# Reshaping an antibody interface with a DUF4406 protein

The surface covered by the antibody was built from helices, short strands and connecting loops. It mixed aliphatic and aromatic side chains with many glutamates and aspartates. It belonged to the target, a DUF4406 domain-containing protein from Actinomyces.

Target sequence: MRLYIAGPITGTDDFQAAFSNAAKDLREAGYDVRNPAAISPDAAMEKRRPRDTSWQMWMRVTTAMLATCDGVALLPGWRASRGAMVEADWAEAIGLPVMEIDDWLEERRYA

Starting antibody Fv: VH: EVQLVESGGGLIQPGGSLRLSCAASGLTLNGFKLSWVRQAPGKGLEWVSVILINGVAFYADSVKGRFTISRDNSKNTLYLQMNSLRAEDTAVYYCARYLFRGVSWGQGTLVTVSS VL: DIQMTQSPSSLSASVGDRVTITCQASQDVSYKLNWYQQKPGKAPKLLIYDMDQLATGVPSRFSGSGSGTDFTFTISSLQPEDIATYYCQQLYSYPWTFGQGTRLEIK

Folding the sequences together gives this model.
């Protein structure tokens, strides 16, 4: 099962560590993980359209990654992130499970 | 629209067995936590059981060892197998589906355990 | 098990009144607290989830707040259709216990 990690990046101190720690915990629990915080800025810039804002560019790239996943794992603070809210709504709309990190870990703890 | 419909309730003698079904339409049960909640006549809500996405289940102490929650994702249906029924199991039984932004409830099915 | 205690057990109020119902958990349940409305003969209906989040299609006169063990459900201006029994439920640990309910009547 492949999980996409959703949470605040813009304006969040140490967001790389939060995403990396969550990815580590989920991988140790046996999930395949896609971490959008690990996407290279240079690779994302190559896909930027002329009229894209930075947010639009990142949403295109991260949504493409999300579309390959089987579920969404929500980081603490996800409600304050416009991007995470959109990603969660998109996943729900197509019937993918959306849960917080701890709920995904619970699924494997009692397996 | 989205619907959860319970069935399988009825009148049963103490010690008997009954299987409840919760069929979903307009939504999938696969990928969500699901629970049974019951309500004895004139009483409050009582949580009965939950099944996780991976199939692991938890039960209220009052039903542990007698009830089994299960799901069949190919039929989009949740089940509750109730064995060794007692008079205190008399209740309306509801199924519920849990999302990150809410809970969907069925309309309930009545189980009456009486001599 | 985490016990959920609602107060009051019953309440009578007039249309337009501000109504407050409280729910106290015997242990910290974080924000994992839902509020339900149930009318006679009907299934419960979710009003508030995760302590303070308004469920889809629920009128804005309903709200929730709280912290860890002490939770408050508020109707800002009571309407005739709000006659019901209200339940809290913690979803922090199994068993996912409910409060005993608060019956709301209109005078």
């Amino acid at each position: 099962m492949r999980l996409y990690i959703a949470g605040p990046i813009t304006g969040t101190d140490d967001f790389q560590a939060a995403f990396s720690n969550a990815a580590k915990d989920l991988r140790e629990a046996g999930y395949d993980v896609r971490n959008p915080a690990a996407i290279s800025p240079d690779a994302a810039m190559e896909k930027r359209r002329p009229r894209d804002t930075s947010w639009q560019m990142w949403m295109r790239v991260t949504t493409a990654m999300l579309a390959t996943c089987d579920g969404v794992a929500l980081l603490p603070g996800w409600r304050a992130s416009r991007g995470a809210m959109v990603e969660a709504d998109w996943a729900e709309a197509i019937g993918l499970p959306v849960m917080e990190i701890d709920d995904w870990l619970e699924e494997r703890r009692y397996a | 629209e989205v619907q959860l419909v319970e069935s399988g309730g009825g009148l049963i003698q103490p010690g008997g067995s009954l299987r409840l079904s919760c069929a979903a339409s307009g939504l999938t049960l696969n990928g969500f936590k699901l629970s049974w909640v019951r309500q004895a006549p004139g009483k409050g809500l009582e949580w009965v059981s939950v099944i996780l996405i991976n199939g692991v289940a938890f039960y209220a102490d009052s039903v542990k060892g007698r009830f089994t929650i299960s799901r069949d994702n190919s039929k989009n249906t949740l089940y509750l197998q109730m064995n060794s029924l007692r008079a205190e199991d008399t209740a309306v039984y509801y199924c519920a589906r849990y999302l990150f932004r809410g809970v969907s409830w069925g309309q309930g099915t009545l189980v009456t355990v009486s001599s | 098990d985490i016990q959920m205690t609602q107060s009051p057990s019953s309440l009578s109020a007039s249309v337009g009144d501000r109504v407050t119902i409280t729910c106290q958990a015997s242990q910290d349940v974080s924000y994992k607290l839902n509020w339900y409305q149930q009318k006679p003969g009907k299934a419960p209906k979710l009003l508030i989830y995760d302590m303070d989040q308004l469920a889809t299609g629920v009128p804005s006169r309903f709200s929730g707040s709280g912290s860890g063990t002490d939770f408050t459900f508020t109707i800002s201006s009571l309407q005739p259709e709000d006659i019901a029994t209200y339940y809290c439920q913690q979803l922090y640990s199994y068993p996912w216990t409910f409060g005993q309910g608060t019956r709301l009547e209109i005078k």

Every structure and binding outcome described here was computed rather than measured. Residues are numbered sequentially along each chain, not by an antibody convention. Antibody residues are marked heavy or light, and all others belong to the target. Each step made one or two swaps in the running best, initially the starting design.

## Step 1: heavy Phe32Trp + Phe100Thr

Heavy Phe32Trp + Phe100Thr ranked worse than the starting design and was dropped. In CDR-H3, heavy Phe100 had rested against Leu74, Trp78, Ala88, Glu92 and Val98. Threonine kept only the packing with Trp78, although it hydrogen-bonded to the Val98 backbone. Heavy Trp32 reached Pro97, and heavy Arg101 gained contacts with Trp78 and Glu92. A small polar residue probably covered this largely hydrophobic patch poorly, but neither swap was tested alone.

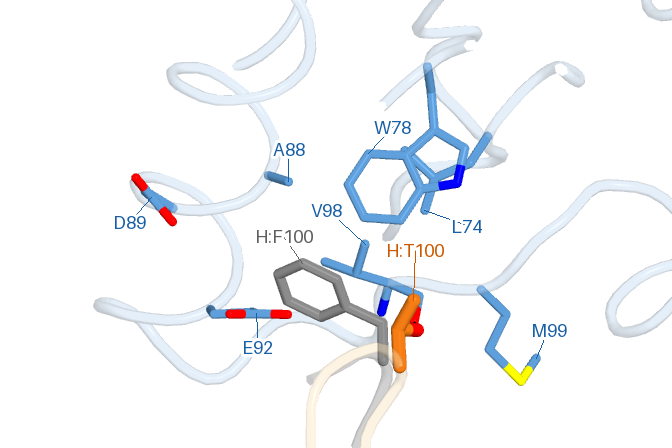
Heavy Phe100Thr beside Leu74, Trp78 and Val98, with the old side chain gray, the new one orange and target residues blue. In every panel, a dashed line is a polar contact in that particular model; the text follows the consensus of the predictions, so the two can differ.

## Step 2: heavy Leu99Asn + Arg101Asn

With heavy Leu99Asn + Arg101Asn, predicted binding was about the same, so the running best stood. Heavy Arg101 had lain against Met85 and formed a salt bridge with Asp89, whereas its replacement merely grazed Glu92. Heavy Asn99 turned a marginal contact with Glu92 into a hydrogen bond. Gain and loss may have cancelled, or both may have mattered little.

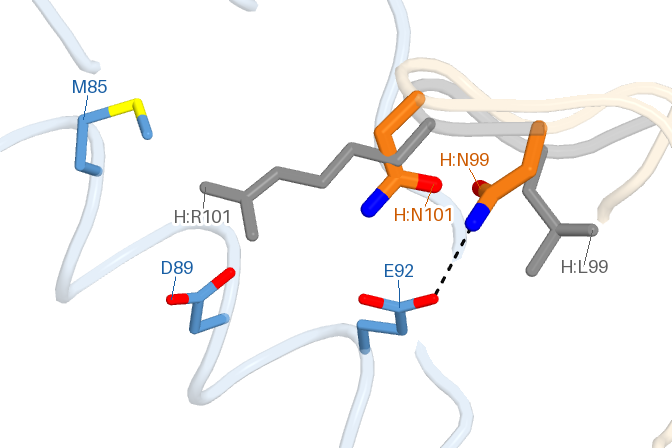
Heavy Leu99Asn + Arg101Asn near target Met85, Asp89 and Glu92.

## Step 3: heavy Phe58Leu

The heavy Phe58Leu variant was predicted to bind better and became the running best. Both side chains touched Tyr110, so the contact changes lay elsewhere. Heavy Leu52 exchanged Glu106 for Tyr110, light Tyr31 settled against Glu100, and light Lys32 added a salt bridge with Asp103. The smaller CDR-H2 residue may have let the antibody seat itself more favorably.

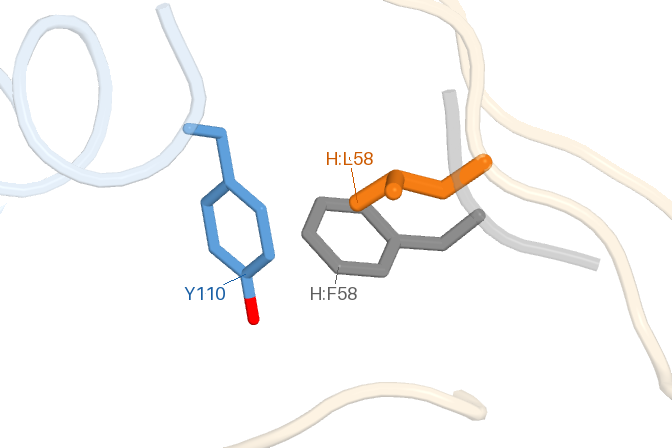
Heavy Phe58Leu next to target Tyr110.

## Step 4: heavy Ile53Val + light Lys32Arg

Heavy Ile53Val + light Lys32Arg increased predicted affinity, and both swaps were carried forward. Valine retained isoleucine's packing with Met99 and Glu107 and its backbone hydrogen bond to Glu107, while also meeting Pro97. Arginine paired with Glu100 and Asp103, as lysine had. A closer fit of valine or the broader charged group of arginine could have accounted for the gain.

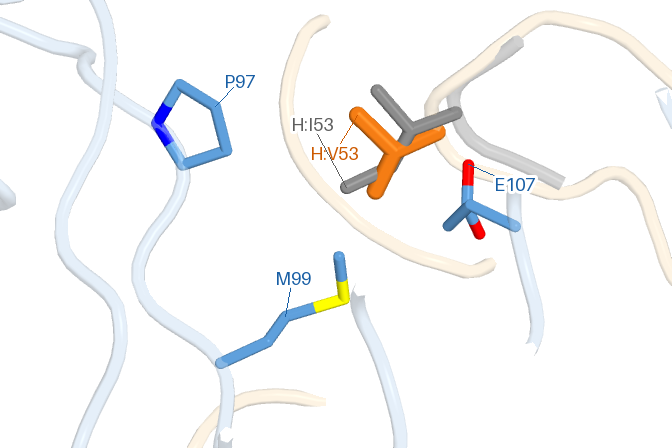
Heavy Ile53Val among target Pro97, Met99 and Glu107.

## Step 5: heavy Gly31Leu + Asn54Tyr

After heavy Gly31Leu + Asn54Tyr, predicted binding was far weaker, and the pair was discarded. Leucine lay against Gly95 and Pro97, where glycine had hardly made contact. Tyrosine reached Met1 and Trp104 and kept the main-chain hydrogen bond to Glu107, but lost the bond from asparagine's side chain to the Glu107 backbone. Heavy Val53 also lost Pro97, and heavy Leu52 lost Tyr110. Added bulk at either site may have disturbed the fit of CDR-H2, despite creating new contacts.

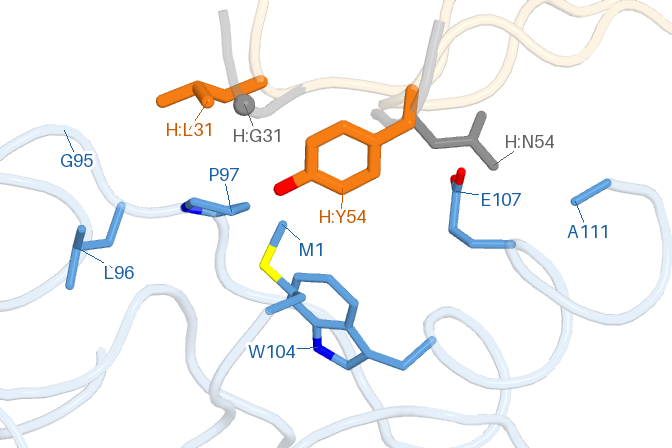
Heavy Gly31Leu + Asn54Tyr with target Met1, Gly95, Pro97, Trp104 and Glu107.

## Step 6: heavy Val53Ile + light Tyr94Arg

The combination heavy Val53Ile + light Tyr94Arg ranked far worse and was not kept. Restoring isoleucine removed the contact with Pro97. In CDR-L3, light Tyr94 had hydrogen-bonded to Glu106 and packed against Glu106 and Tyr110, while arginine offered only a salt bridge to Glu106. A complementary charge was perhaps a poor substitute for aromatic packing, although the heavy-chain reversal may have shared the blame.

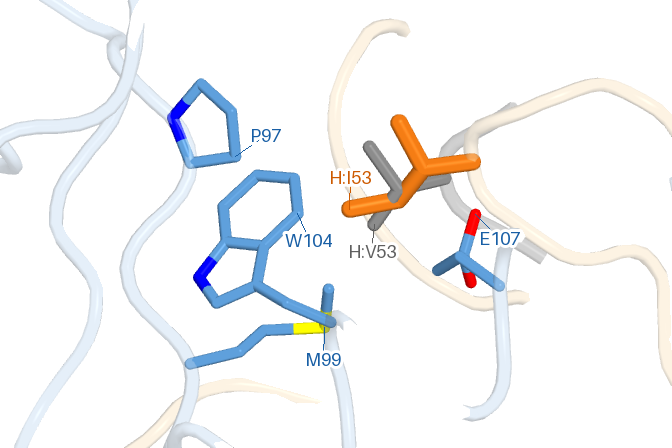
Heavy Val53Ile beside target Pro97, Met99 and Glu107.

## Step 7: light Arg32Tyr

Light Arg32Tyr decreased predicted affinity, so arginine stayed. Its salt bridges with Glu100 and Asp103 gave way to a hydrogen bond from tyrosine to Asp102. Because this swap came alone, it suggested more directly that this acidic cluster favored a positive partner.

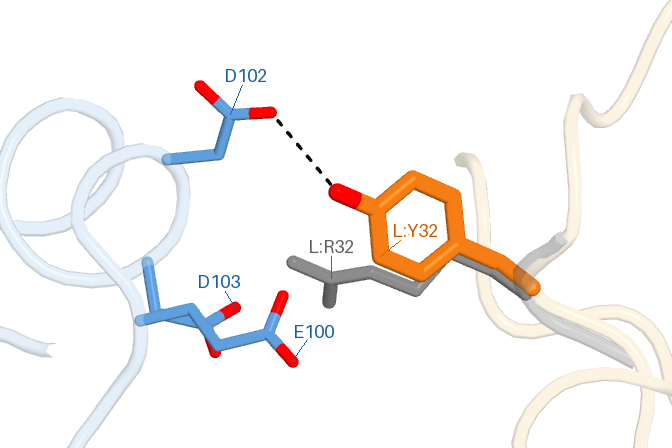
Light Arg32Tyr facing target Glu100, Asp102 and Asp103.

## Step 8: heavy Leu52Ala

With heavy Leu52Ala, the antibody was predicted to bind worse, and leucine was retained. It had spanned Glu107 and Tyr110, whereas alanine scarcely reached Glu107. Light Tyr94 also lost its hydrogen bond to Glu106. Leucine's bulk therefore seemed both to cover the target helix and to support a neighboring interaction.

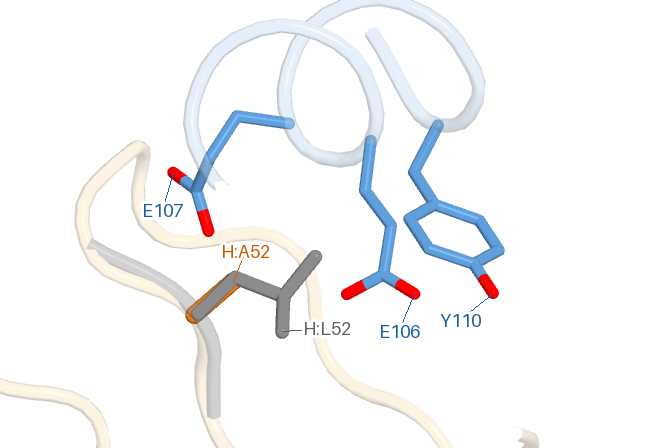
Heavy Leu52Ala alongside target Glu106, Glu107 and Tyr110.

## Step 9: light Tyr94Trp

Light Tyr94Trp ranked about level with the running best and was not adopted. Tryptophan reproduced the hydrogen bond to Glu106 and the packing with Glu106 and Tyr110. Either aromatic side chain apparently suited the site.

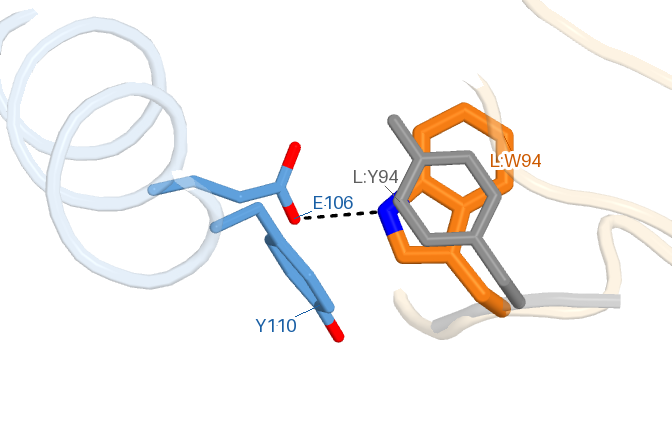
Light Tyr94Trp near target Glu106 and Tyr110.

## Step 10: light Asp50Arg

The charge reversal light Asp50Arg left predicted affinity essentially unchanged, and aspartate remained. This CDR-L2 residue had paired with Arg79 while lying near the like-charged Glu100. Arginine instead paired with Glu100, touched Trp78 and made a backbone hydrogen bond to Arg79. Meanwhile, light Gln53 lost its packing with Arg79, and the contacts of heavy Phe100 shifted. With both charges nearby on the target, the swap may simply have traded one workable arrangement for another.

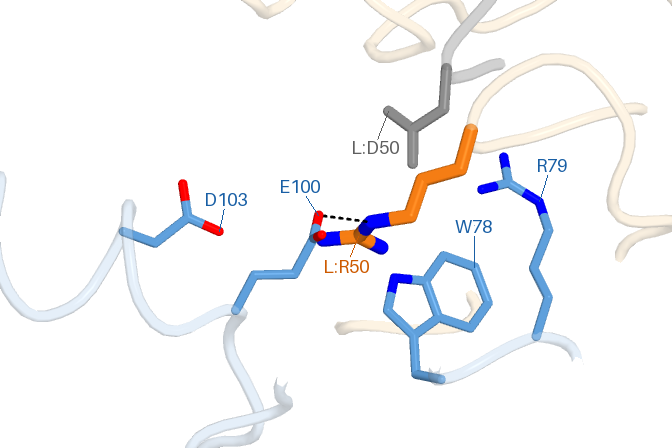
Light Asp50Arg amid target Trp78, Arg79 and Glu100.

## Step 11: heavy Leu58Val + light Tyr94Phe

Heavy Leu58Val + light Tyr94Phe was predicted to bind about equally well, leaving the running best in place. Valine still touched Tyr110. Phenylalanine preserved the packing with Glu106 and Tyr110 but could not hydrogen-bond to Glu106. Together with the arginine and tryptophan variants, this suggested that the ring at light position 94 mattered more than its polar group.

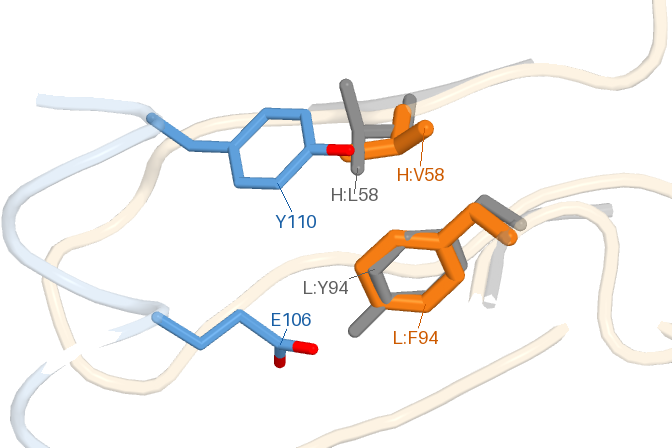
Heavy Leu58Val + light Tyr94Phe around target Glu106 and Tyr110.

## Step 12: heavy Gly31Ala + Phe100Ile

With heavy Gly31Ala + Phe100Ile, predicted binding was stronger, and this design became the running best. Alanine's methyl group rested on Pro97, which glycine had only brushed. Isoleucine gave up Ala88 and Glu92 but, unlike the earlier threonine, kept the packing with Leu74, Trp78 and Val98. That hydrophobic patch apparently did not require an aromatic partner. Which swap produced the gain remained unresolved.

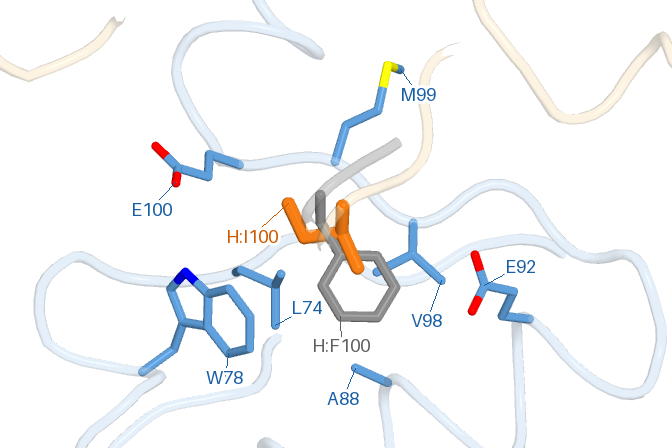
Heavy Phe100Ile with target Leu74, Trp78, Ala88, Glu92 and Val98.

## Step 13: heavy Lys33Arg

Heavy Lys33Arg made no clear difference to predicted binding and was set aside. Lysine had formed salt bridges with Asp103 and Glu106. Arginine kept the former and packed against Met99 and Asp103, while light Gln53 gained a hydrogen bond to Arg79. These additions may have offset the lost charge pair.

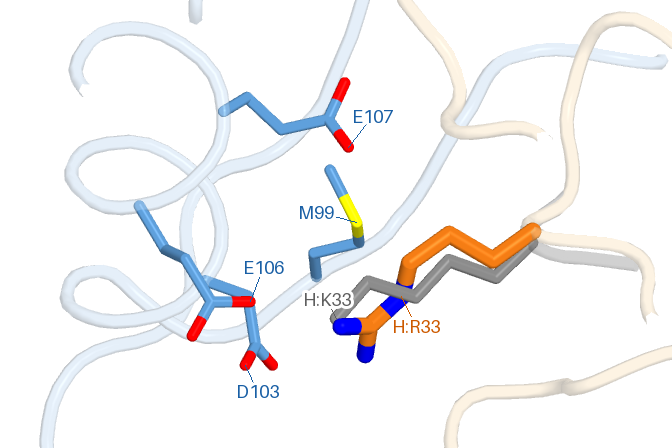
Heavy Lys33Arg close to target Met99, Asp103 and Glu106.

## Step 14: heavy Tyr98His + Arg101Tyr

The pair heavy Tyr98His + Arg101Tyr ranked about the same and was not carried forward. Neither residue at heavy position 98 made lasting contact with the target. Heavy Tyr101 kept Met85, added Trp78 and replaced the salt bridge to Asp89 with a hydrogen bond. As in step 2, a positive charge there seemed dispensable.

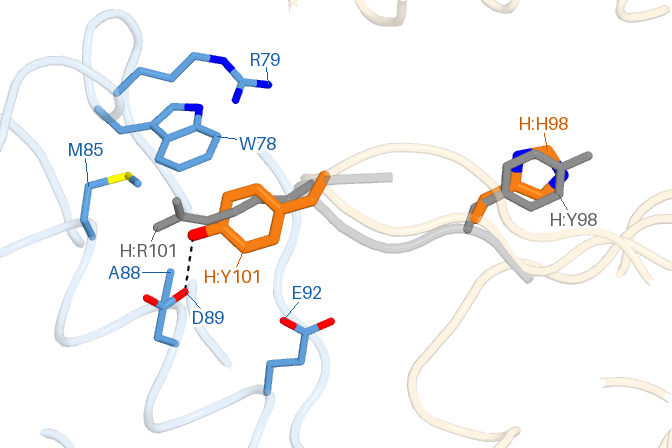
Heavy Tyr98His + Arg101Tyr, shown with target Trp78, Met85 and Asp89.

## Step 15: light Tyr31His + Trp96Tyr

After light Tyr31His + Trp96Tyr, predicted affinity held roughly steady, and the running best was unchanged. Histidine preserved the hydrogen bond to Glu100 without tyrosine's packing, which suggested that this packing contributed little. Light position 96 had no stable target contact before or after.

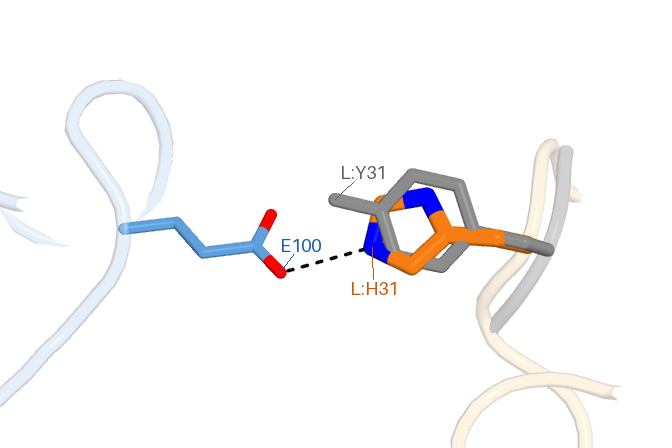
Light Tyr31His beside target Glu100.

## Heavy Gly31Ala + Ile53Val + Phe58Leu + Phe100Ile + light Lys32Arg

The overall best design combined the swaps from steps 3, 4 and 12. It ranked far better than the starting antibody, and its interface was predicted with confidence.

Final antibody Fv: VH: EVQLVESGGGLIQPGGSLRLSCAASGLTLNAFKLSWVRQAPGKGLEWVSVILVNGVALYADSVKGRFTISRDNSKNTLYLQMNSLRAEDTAVYYCARYLIRGVSWGQGTLVTVSS VL: DIQMTQSPSSLSASVGDRVTITCQASQDVSYRLNWYQQKPGKAPKLLIYDMDQLATGVPSRFSGSGSGTDFTFTISSLQPEDIATYYCQQLYSYPWTFGQGTRLEIK

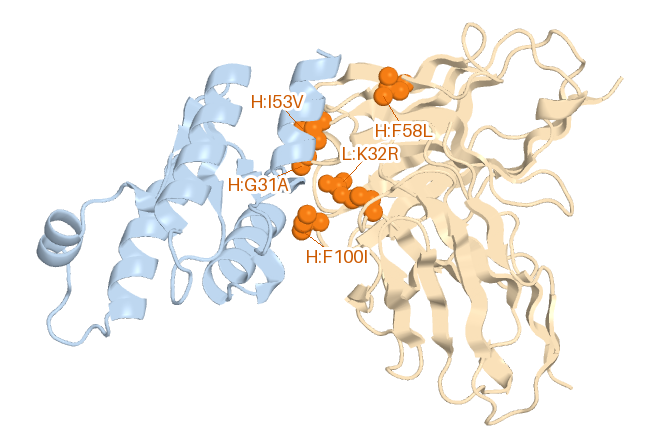
The final complex, with the target pale blue, the antibody pale orange and side chains that differ from the start as orange spheres.

## What the predictions favored

The predictions favored medium-sized aliphatic side chains at the main heavy-chain packing sites: heavy Ile100 on Leu74, Trp78 and Val98, heavy Val53 on Pro97 and Met99, and heavy Leu52 and heavy Leu58 on Tyr110. The small heavy Ala31 fitted against Pro97, heavy Asn54 hydrogen-bonded with Glu107, and an aromatic ring at light position 94 covered Glu106 and Tyr110. Several of these preferences were inferred from paired swaps.

Positive side chains suited the acidic cluster, with light Arg32 facing Glu100 and Asp103, and lysine or arginine at heavy position 33 facing Asp103. Heavy position 101 and light positions 31 and 50 were more tolerant.

The clearest changes to avoid were trimming heavy Leu52 to alanine, replacing the charge at light position 32 with tyrosine, and returning to phenylalanine at heavy position 58. Paired swaps also cautioned against a small polar residue at heavy position 100, added bulk at heavy positions 31, 32 and 54, and arginine in place of the ring at light position 94.